An arginine on a loop of the flagellar brake protein YcgR, from Thauera aminoaromatica, makes a good place to begin, because our starting nanobody met it with two aspartates and a tyrosine at once. The structures and binding changes I will describe were all computed, and none was checked by measurement.

Here is the target: MAELSTPSPASPAPLDGGRGDELEKFTLRGARQILQLLQDLITHRGLITAHTGGGHSFMTAVLKVDEERGRVVLDPSPDPQANRRALAAPRLTCVTQLDGIRIQFPLVGLGEGQDKGRPALFAPLPAEMLRLQRREFYRLQVPLAHELSCLLKAEDLARKPVEVSARVIDIGAGGVAVVVPTGAAEFVIGGTLPACRLALPDGEPIELDLEVRNLNRQTQRNGTEQLRVGLRFAALPRAADTRIQRYIFKTERALNAKARGGL

And here is the starting binder: QVQLVESGGGMVQPGGSLRLSCAASGFTFRQSAMSWVRRAPGKGPEWVSDISPIGGSKDYADSVKGRFTISRDNAKNTLYLQMNSLKPEDTALYYCARDLDSWYSGKFDIWGQGTQVTVSS

The two are predicted to dock like this:
């Protein structure tokens, strides 16, 4: 069975690299946009989780931007070991959230020093900053009772066309994850599945092109093997996007109401 | 709603020690730089020490360096001042204060009621 994933708008974990192409349109690269977003973090006192690698992280904040020297000033950790790990790391991945907006950015070239006589950490301004609204990273775990499915137009091992009806386990603005029996079709990361059909409860199935983004083999409790296939919407018509968002909204409300009234 | 409550003051002989506490409520404590400020009899406020929101950056007035230590426990929403080697000149009403910015602006928007420290024979 698919793992239930709750929404985590304040999640400190970095978004994985397998979603990099999906996220490019939400990536700020203009110097003025970056400076403004950093200033917004300073003004709203945004706390930042800085990931140093190896599963380590520490809490920090952007205390100011030094525009003349082109650098950010960070609040050091009270734990000296966290500071040493940060200074040794080739890159920090900073993750924060401001008013439901997820912000992620790299810092490289971190150094230590003083600002107005006080210890601080310094890094050059980031070359990019990722800025996402909740809908742009949220994935709804589809209830089993909904039996949401997607008809995949794929190929078998002999490269012959095959249609596979796959159960949808999660859905978001950018794609779905489905499960299929191992061996039902051959999937290749980066491969395109044209003219697939996503069945939502309230209308005709949506025809859409899907791109394979990830593959994970899973063993069910009864020993049956299945393949989890992460699929990106290659091009999503506005009407289809509206229907998907409506489904997510209604389902999330229903699940929340059940949890509040649940025994 | 926003409240700072100091405690731990008292009377002590010169050379003695005291630990002040400041309990914060009604705001997100870990997002604010915090300061200790004291007011001696007949004098205006004197900044004593400050600490960054995360707690990794601290500073002290020259008159207390080496004797006082500021700290914070963000899980308990509490600010501390450990005062050692106390002198009669340290006699004052001690306040904790929230810095208006996350930076060391020296402008404070919220103050506690203060806790009295008296150093005398």
């Amino acid at each position: 069975m698919a793992e239930l994933s709750t929404p985590s708008p304040a999640s400190p974990a970095p978004l994985d690299g397998g979603r990099g192409d999906e996220l490019e349109k939400f990536t700020l690269r203009g110097a003025r946009q970056i400076l403004q977003l950093l200033q917004d973090l300073i003004t709203h006192r945004g706390l930042i989780t800085a990931h140093t690698g190896g599963g380590h992280s520490f809490m920090t904040a952007v205390l100011k931007v030094d525009e003349e020297r082109g650098r950010v000033v960070l609040d050091p950790s009270p734990d000296p070991q966290a500071n040493r790990r940060a200074l040794a790391a080739p890159r920090l991945t900073c993750v924060t959230q401001l008013d439901g907006i997820r912000i992620q950015f790299p810092l490289v070239g971190l150094g230590e020093g003083q600002d107005k006589g006080r210890p601080a950490l310094f890094a050059p301004l980031p070359a990019e900053m990722l800025r996402l609204q909740r809908r742009e990273f949220y994935r709804l775990q589809v209830p089993l009772a909904h039996e949401l499915s997607c008809l995949l137009k794929a190929e078998d091992l002999a490269r012959k066309p095959v249609e596979v009806s796959a159960r949808v386990i999660d859905i978001g603005a950018g794609g779905v994850a489905v499960v299929v029996p191992t061996g039902a079709a051959e999937f290749v990361i980066g491969g395109t599945l044209p003219a697939c059909r996503l069945a939502l409860p309230d209308g005709e199935p949506i025809e859409l092109d899907l791109e394979v983004r990830n593959l994970n083999r899973q063993t069910q409790r009864n020993g049956t093997e299945q393949l989890r296939v992460g699929l990106r919407f290659a091009a999503l018509p506005r009407a289809a996007d509206t229907r998907i968002q409506r489904y997510i909204f209604k389902t999330e409300r229903a699940l929340n109401a059940k949890a509040r009234g649940g025994l | 709603q926003v409240q700072l409550v100091e405690s731990g003051g008292g009377m002590v002989q010169p050379g003695g020690s005291l630990r002040l506490s400041c309990a914060a409520s009604g705001f997100t404590f870990r997002q604010s730089a915090m300061s200790w400020v004291r007011r001696a009899p007949g004098k205006g406020p004197e900044w004593v020490s400050d600490i960054s929101p995360i707690g990794g950056s601290k500073d002290y007035a020259d008159s207390v360096k080496g004797r006082f230590t500021i700290s914070r426990d963000n899980a308990k929403n509490t600010l501390y001042l450990q005062m050692n080697s106390l002198k009669p000149e340290d006699t004052a009403l001690y306040y904790c204060a929230r810095d208006l910015d996350s930076w060391y602006s020296g402008k404070f928007d919220i103050w506690g009621q203060g806790t009295q420290v008296t150093v005398s024979s």

Numbering sequentially along each chain, that arginine was the target's Arg118, and its partners were the binder's Asp50, Asp59 and Tyr104. Elsewhere on the target, Arg45 met CDR1 and CDR3, Asp75 hydrogen-bonded to CDR2, and Leu63 lay against the binder's Trp103.

The first trial, Ser57Arg in CDR2, ranked far worse. The serine had rested on the target's Pro76 and hydrogen-bonded to its Pro119 backbone. With arginine, no reliable pose emerged, perhaps because a long side chain lacked room there. The start remained the working design.

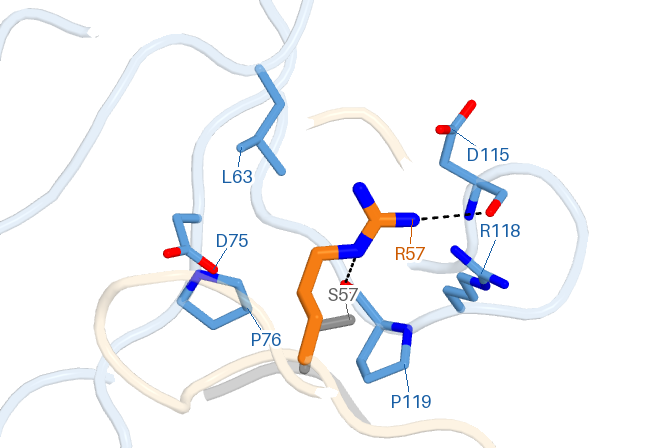
Ser57Arg is shown near the target's Pro76 and Pro119, with the old side chain gray, the new one orange and target residues blue. Here and below, any dashes link polar atoms that lie close in one sampled model; the text follows the consensus of the predictions, so the two can differ.

Ser32Tyr/Tyr104Asp, in trial two, was expected to enhance affinity greatly. In CDR1, position 32 traded a hydrogen bond to the target's Arg45 for packing against it. In CDR3, position 104 left the target's Arg118 for a salt bridge with its Lys116, while the binder's Trp103 settled against target Arg118 and Ala120. A ring beside arginine and an acid beside lysine both made chemical sense, though their shares could not be separated. Both entered the working design.

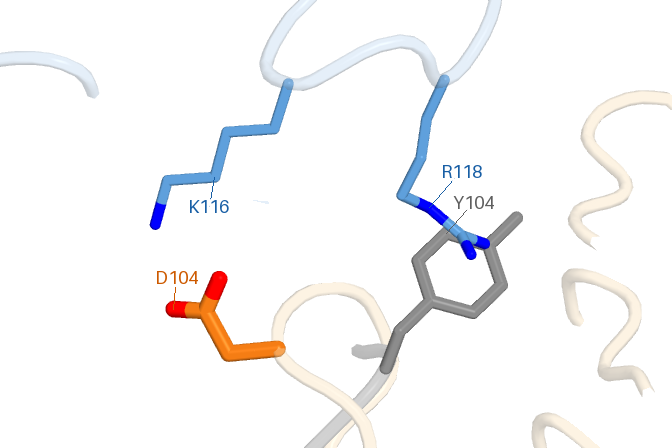
Tyr104Asp is shown with the target's Lys116 and Arg118.

Trial three, Asp104Tyr/Ser105Ile, was much less likely to bind, by the model. It removed the acid paired with target Lys116 and enlarged a serine that had no steady contact, and the binder could no longer be placed with confidence. Tyr104 had allowed a pose at the start, so I cannot blame it alone.

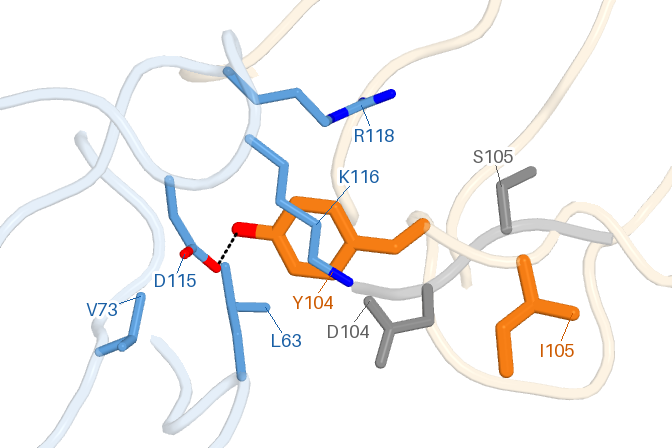
Asp104Tyr/Ser105Ile appears beside the target's Asp115, Lys116 and Arg118.

In trial four, Tyr32Gln underperformed badly in silico. Glutamine still touched the target's Arg45, and the binder's Asp101 backbone gained a hydrogen bond to it, but the binder's Trp103 lost its contacts with target Lys64, Val73 and Asp115. I infer that the ring at 32 helped seat the binder well beyond its own neighborhood.

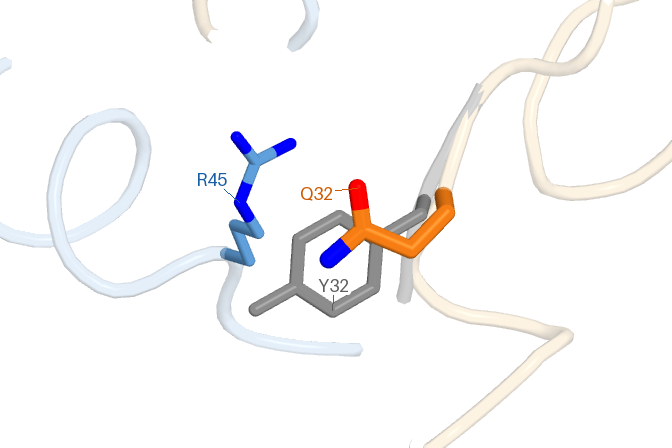
Tyr32Gln is drawn with the target's Arg45.

Gly55Lys/Asp104Tyr, the fifth trial, ranked far worse. The glycine had only grazed the target's Asp75 and Pro78, and the aspartate had paired with its Lys116. No dependable pose remained, which might reflect the lost charge pair, a strained CDR2 loop, or both.

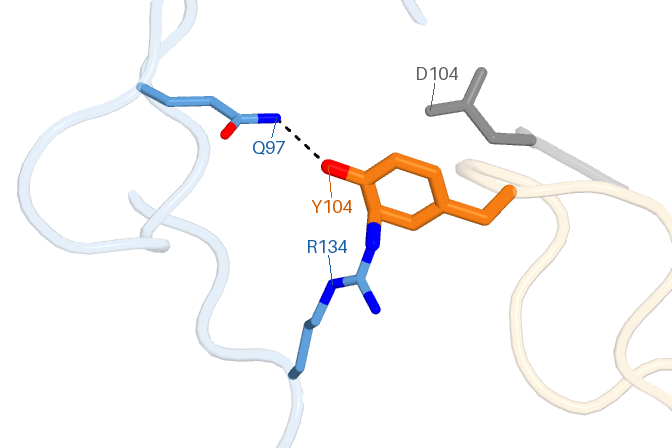
Asp104Tyr is shown with the target's Gln97 and Arg134, the old binder laid onto the new pose.

Trial six, Gly56Leu/Ser57Trp, was expected to reduce affinity sharply. Both small residues had hydrogen-bonded to the target's backbone, at Pro76 and Pro119 respectively. Such a close approach probably left little space for bulk, and the binder's placement became uncertain.

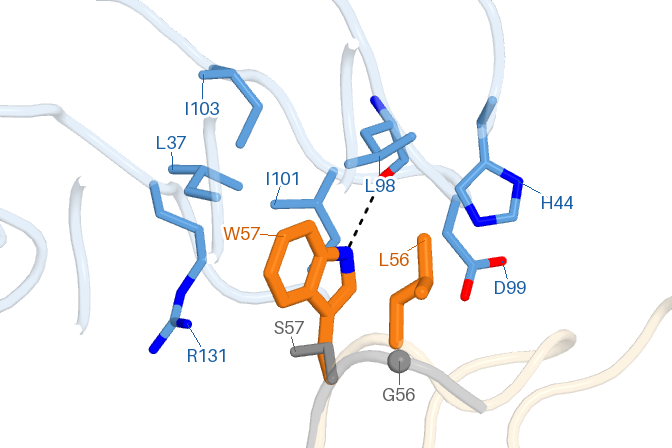
Gly56Leu/Ser57Trp is shown with the target's Leu98, Asp99 and Ile101, the old binder laid onto the new pose.

With Gln31Thr/Asp50Tyr, trial seven outperformed the working design in silico by a wide margin. Threonine stayed against the target's Arg45 and Leu47, without glutamine's hydrogen bond to the Arg45 backbone. Tyrosine replaced a salt bridge to target Arg118 with packing, and the binder's Trp103 backbone gained a hydrogen bond to that arginine. With the binder's Asp59 already supplying a charge, a ring may have served better than a second acid, although neither mutation was tested alone. Both were carried forward.

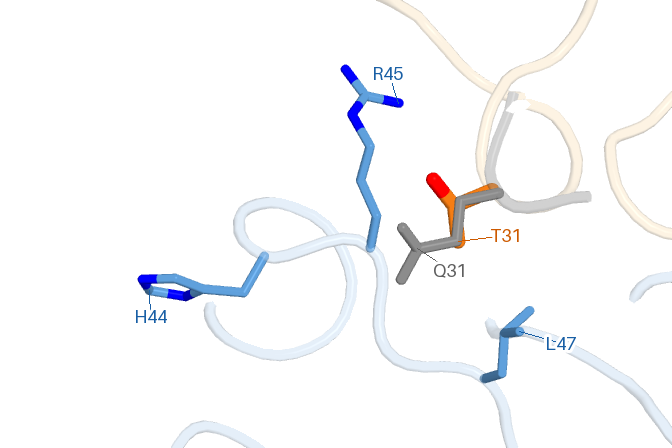
Gln31Thr appears with the target's His44, Arg45 and Leu47.

Asp99Trp, in trial eight, ranked about the same and was not kept. At this CDR3 position the aspartate had merely brushed the target's Arg45, and tryptophan did little more with Arg45 and Arg118. New hydrogen bonds elsewhere may have offset losses that included the salt bridge from the binder's Asp59.

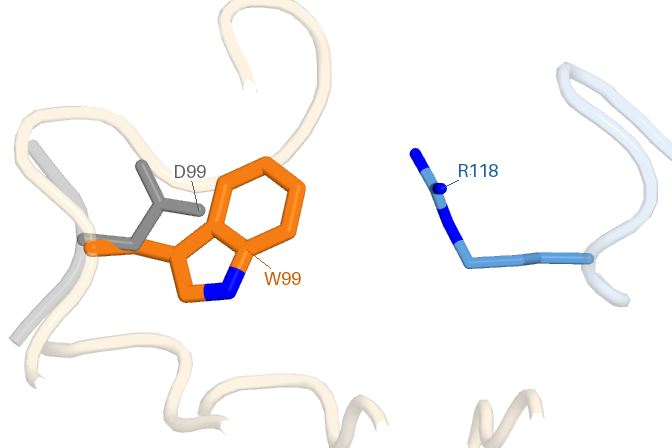
Asp99Trp is drawn with the target's Arg118.

Trial nine, Tyr50Met/Ile54Met, was less likely to bind, by the model. The methionines kept the same target partners, Arg118 for position 50 and Met59, Thr60 and Asp75 for position 54. Other contacts shifted both ways, with CDR3 losing some packing on target Leu63 and Val73. Flexible chains may have held the interface less firmly, but the contacts did not settle the cause.

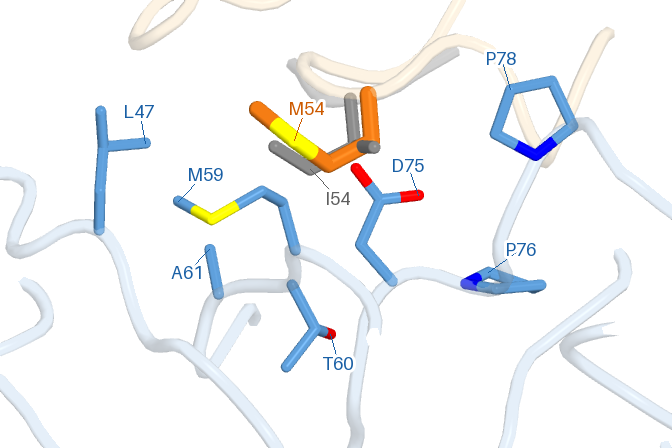
Ile54Met is shown among the target's Met59, Thr60 and Asp75.

In trial ten, Ile54Gly/Trp103Tyr left predicted affinity essentially unchanged. Glycine gave up isoleucine's packing but kept the backbone hydrogen bond to target Asp75. Tyrosine covered the same residues as tryptophan and hydrogen-bonded to the target's backbone at Asp115 and Arg118. A loss and a gain may have cancelled, and the working design stood.

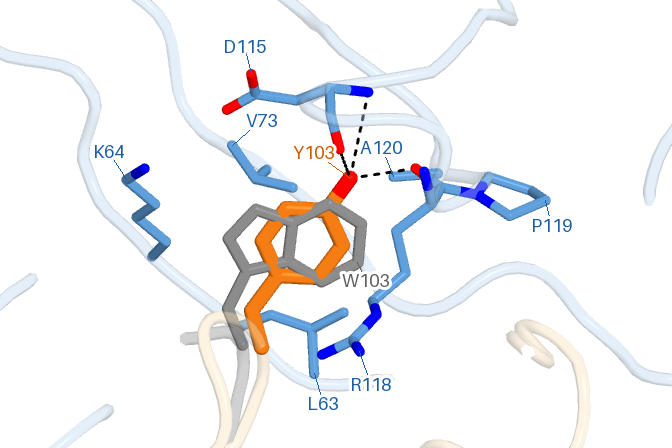
Trp103Tyr appears with the target's Leu63, Val73, Asp115 and Arg118.

Ile54Leu/Ser102Leu ranked better in trial eleven. The binder's Leu54 kept isoleucine's partners and also reached target Leu47, while its Leu102 added target Ile42 to an existing contact with Leu63. Covering more hydrophobic surface plausibly outweighed a lost hydrogen bond between binder Trp103 and target Asp115. The pair joined the working design together.

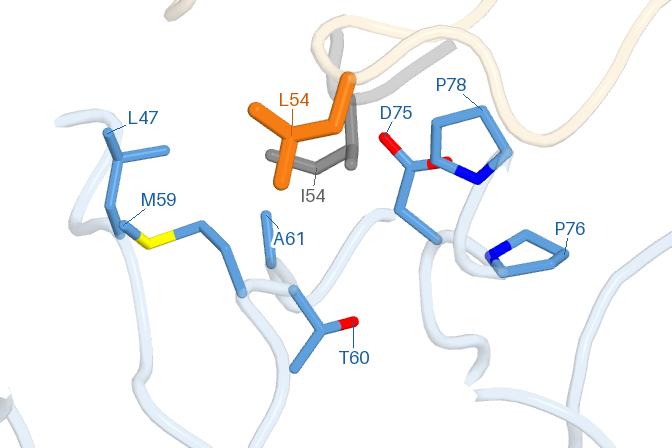
Ile54Leu is drawn with the target's Leu47, Met59, Thr60 and Asp75.

Trial twelve, Asp59Glu in CDR2, underperformed in silico. Glutamate preserved the salt bridge to the target's Arg118 and also touched its Gly117, but the binder's Leu54 and Leu102 lost their packing on target Asp75 and Ile42. The extra methylene may have nudged the binder out of position.

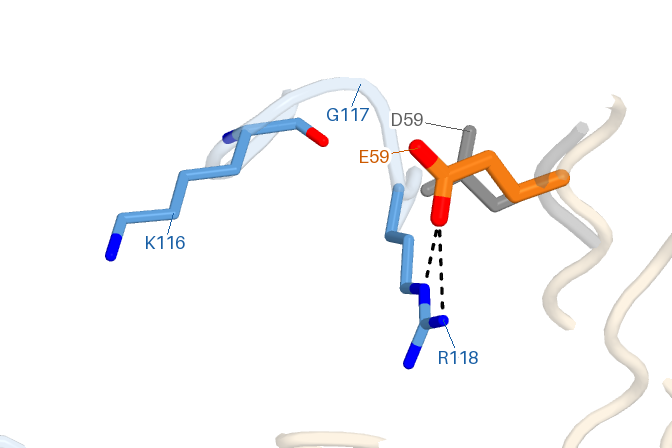
Asp59Glu is shown beside the target's Lys116, Gly117 and Arg118.

By the model, Ser57Leu made binding far less likely in trial thirteen. Leucine lay against the target's Pro119 but could not hydrogen-bond to its backbone. Despite some gains elsewhere, the same two leucine contacts disappeared, as did a salt bridge that the binder's Asp104 had by then formed with target Lys64. Again, this spot seemed to need something small and polar.

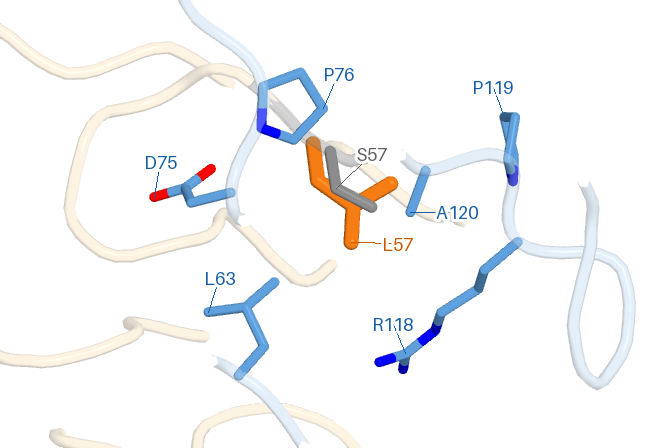
Ser57Leu appears with the target's Pro76 and Pro119.

Asp59Glu/Trp103Tyr, trial fourteen, probably ranked worse. Glutamate again reached the target's Gly117 and Arg118, tyrosine again bonded to the target's backbone, and the binder's Leu54 lost its packing on target Asp75. Glutamate was the likelier cause, having underperformed alone.

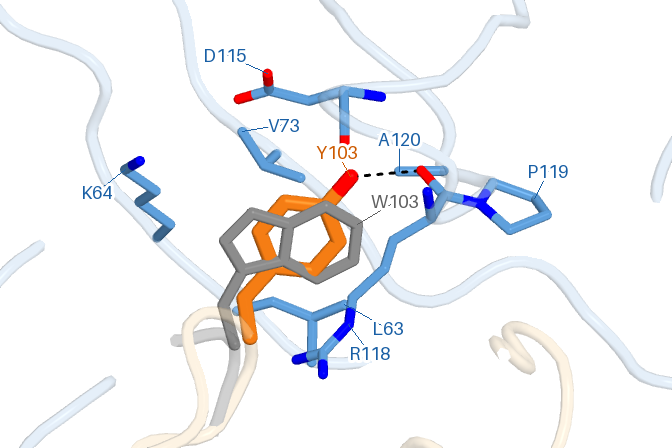
Trp103Tyr is shown among the target's Lys64, Asp115, Arg118 and Ala120.

The best design was therefore that of trial eleven, which carried Gln31Thr/Ser32Tyr/Asp50Tyr/Ile54Leu/Ser102Leu/Tyr104Asp and ranked far better than the start, with a confidently predicted interface.

Here is its sequence: QVQLVESGGGMVQPGGSLRLSCAASGFTFRTYAMSWVRRAPGKGPEWVSYISPLGGSKDYADSVKGRFTISRDNAKNTLYLQMNSLKPEDTALYYCARDLDLWDSGKFDIWGQGTQVTVSS

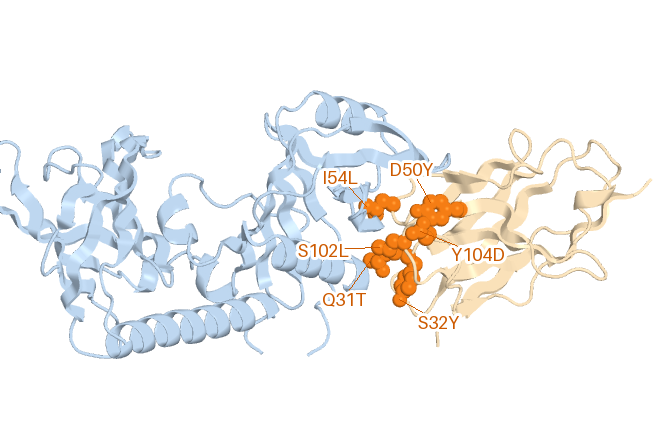
The whole final complex is shown with the target pale blue, the binder pale orange and the side chains that differ from the start as orange spheres.

So what did this target want? The predictions favored aromatic rings against its two arginines: most clearly the binder's Tyr32 on Arg45, and also its Tyr50 on Arg118, which arrived together with Thr31. They favored a short acid at binder position 59, facing target Arg118, and designs with an acid at 104, within reach of a target lysine. They favored leucines at 54 and 102, as a pair, over the target's Leu47, Ile42 and Leu63. An aromatic residue at 103 made the broadest contact, with tyrosine a possible substitute for tryptophan. What they advised against was losing the ring at 32, lengthening the acid at 59, and putting bulk into the binder's Gly55 to Ser57 stretch, above all at 57, where every larger residue tried came with a far worse prediction.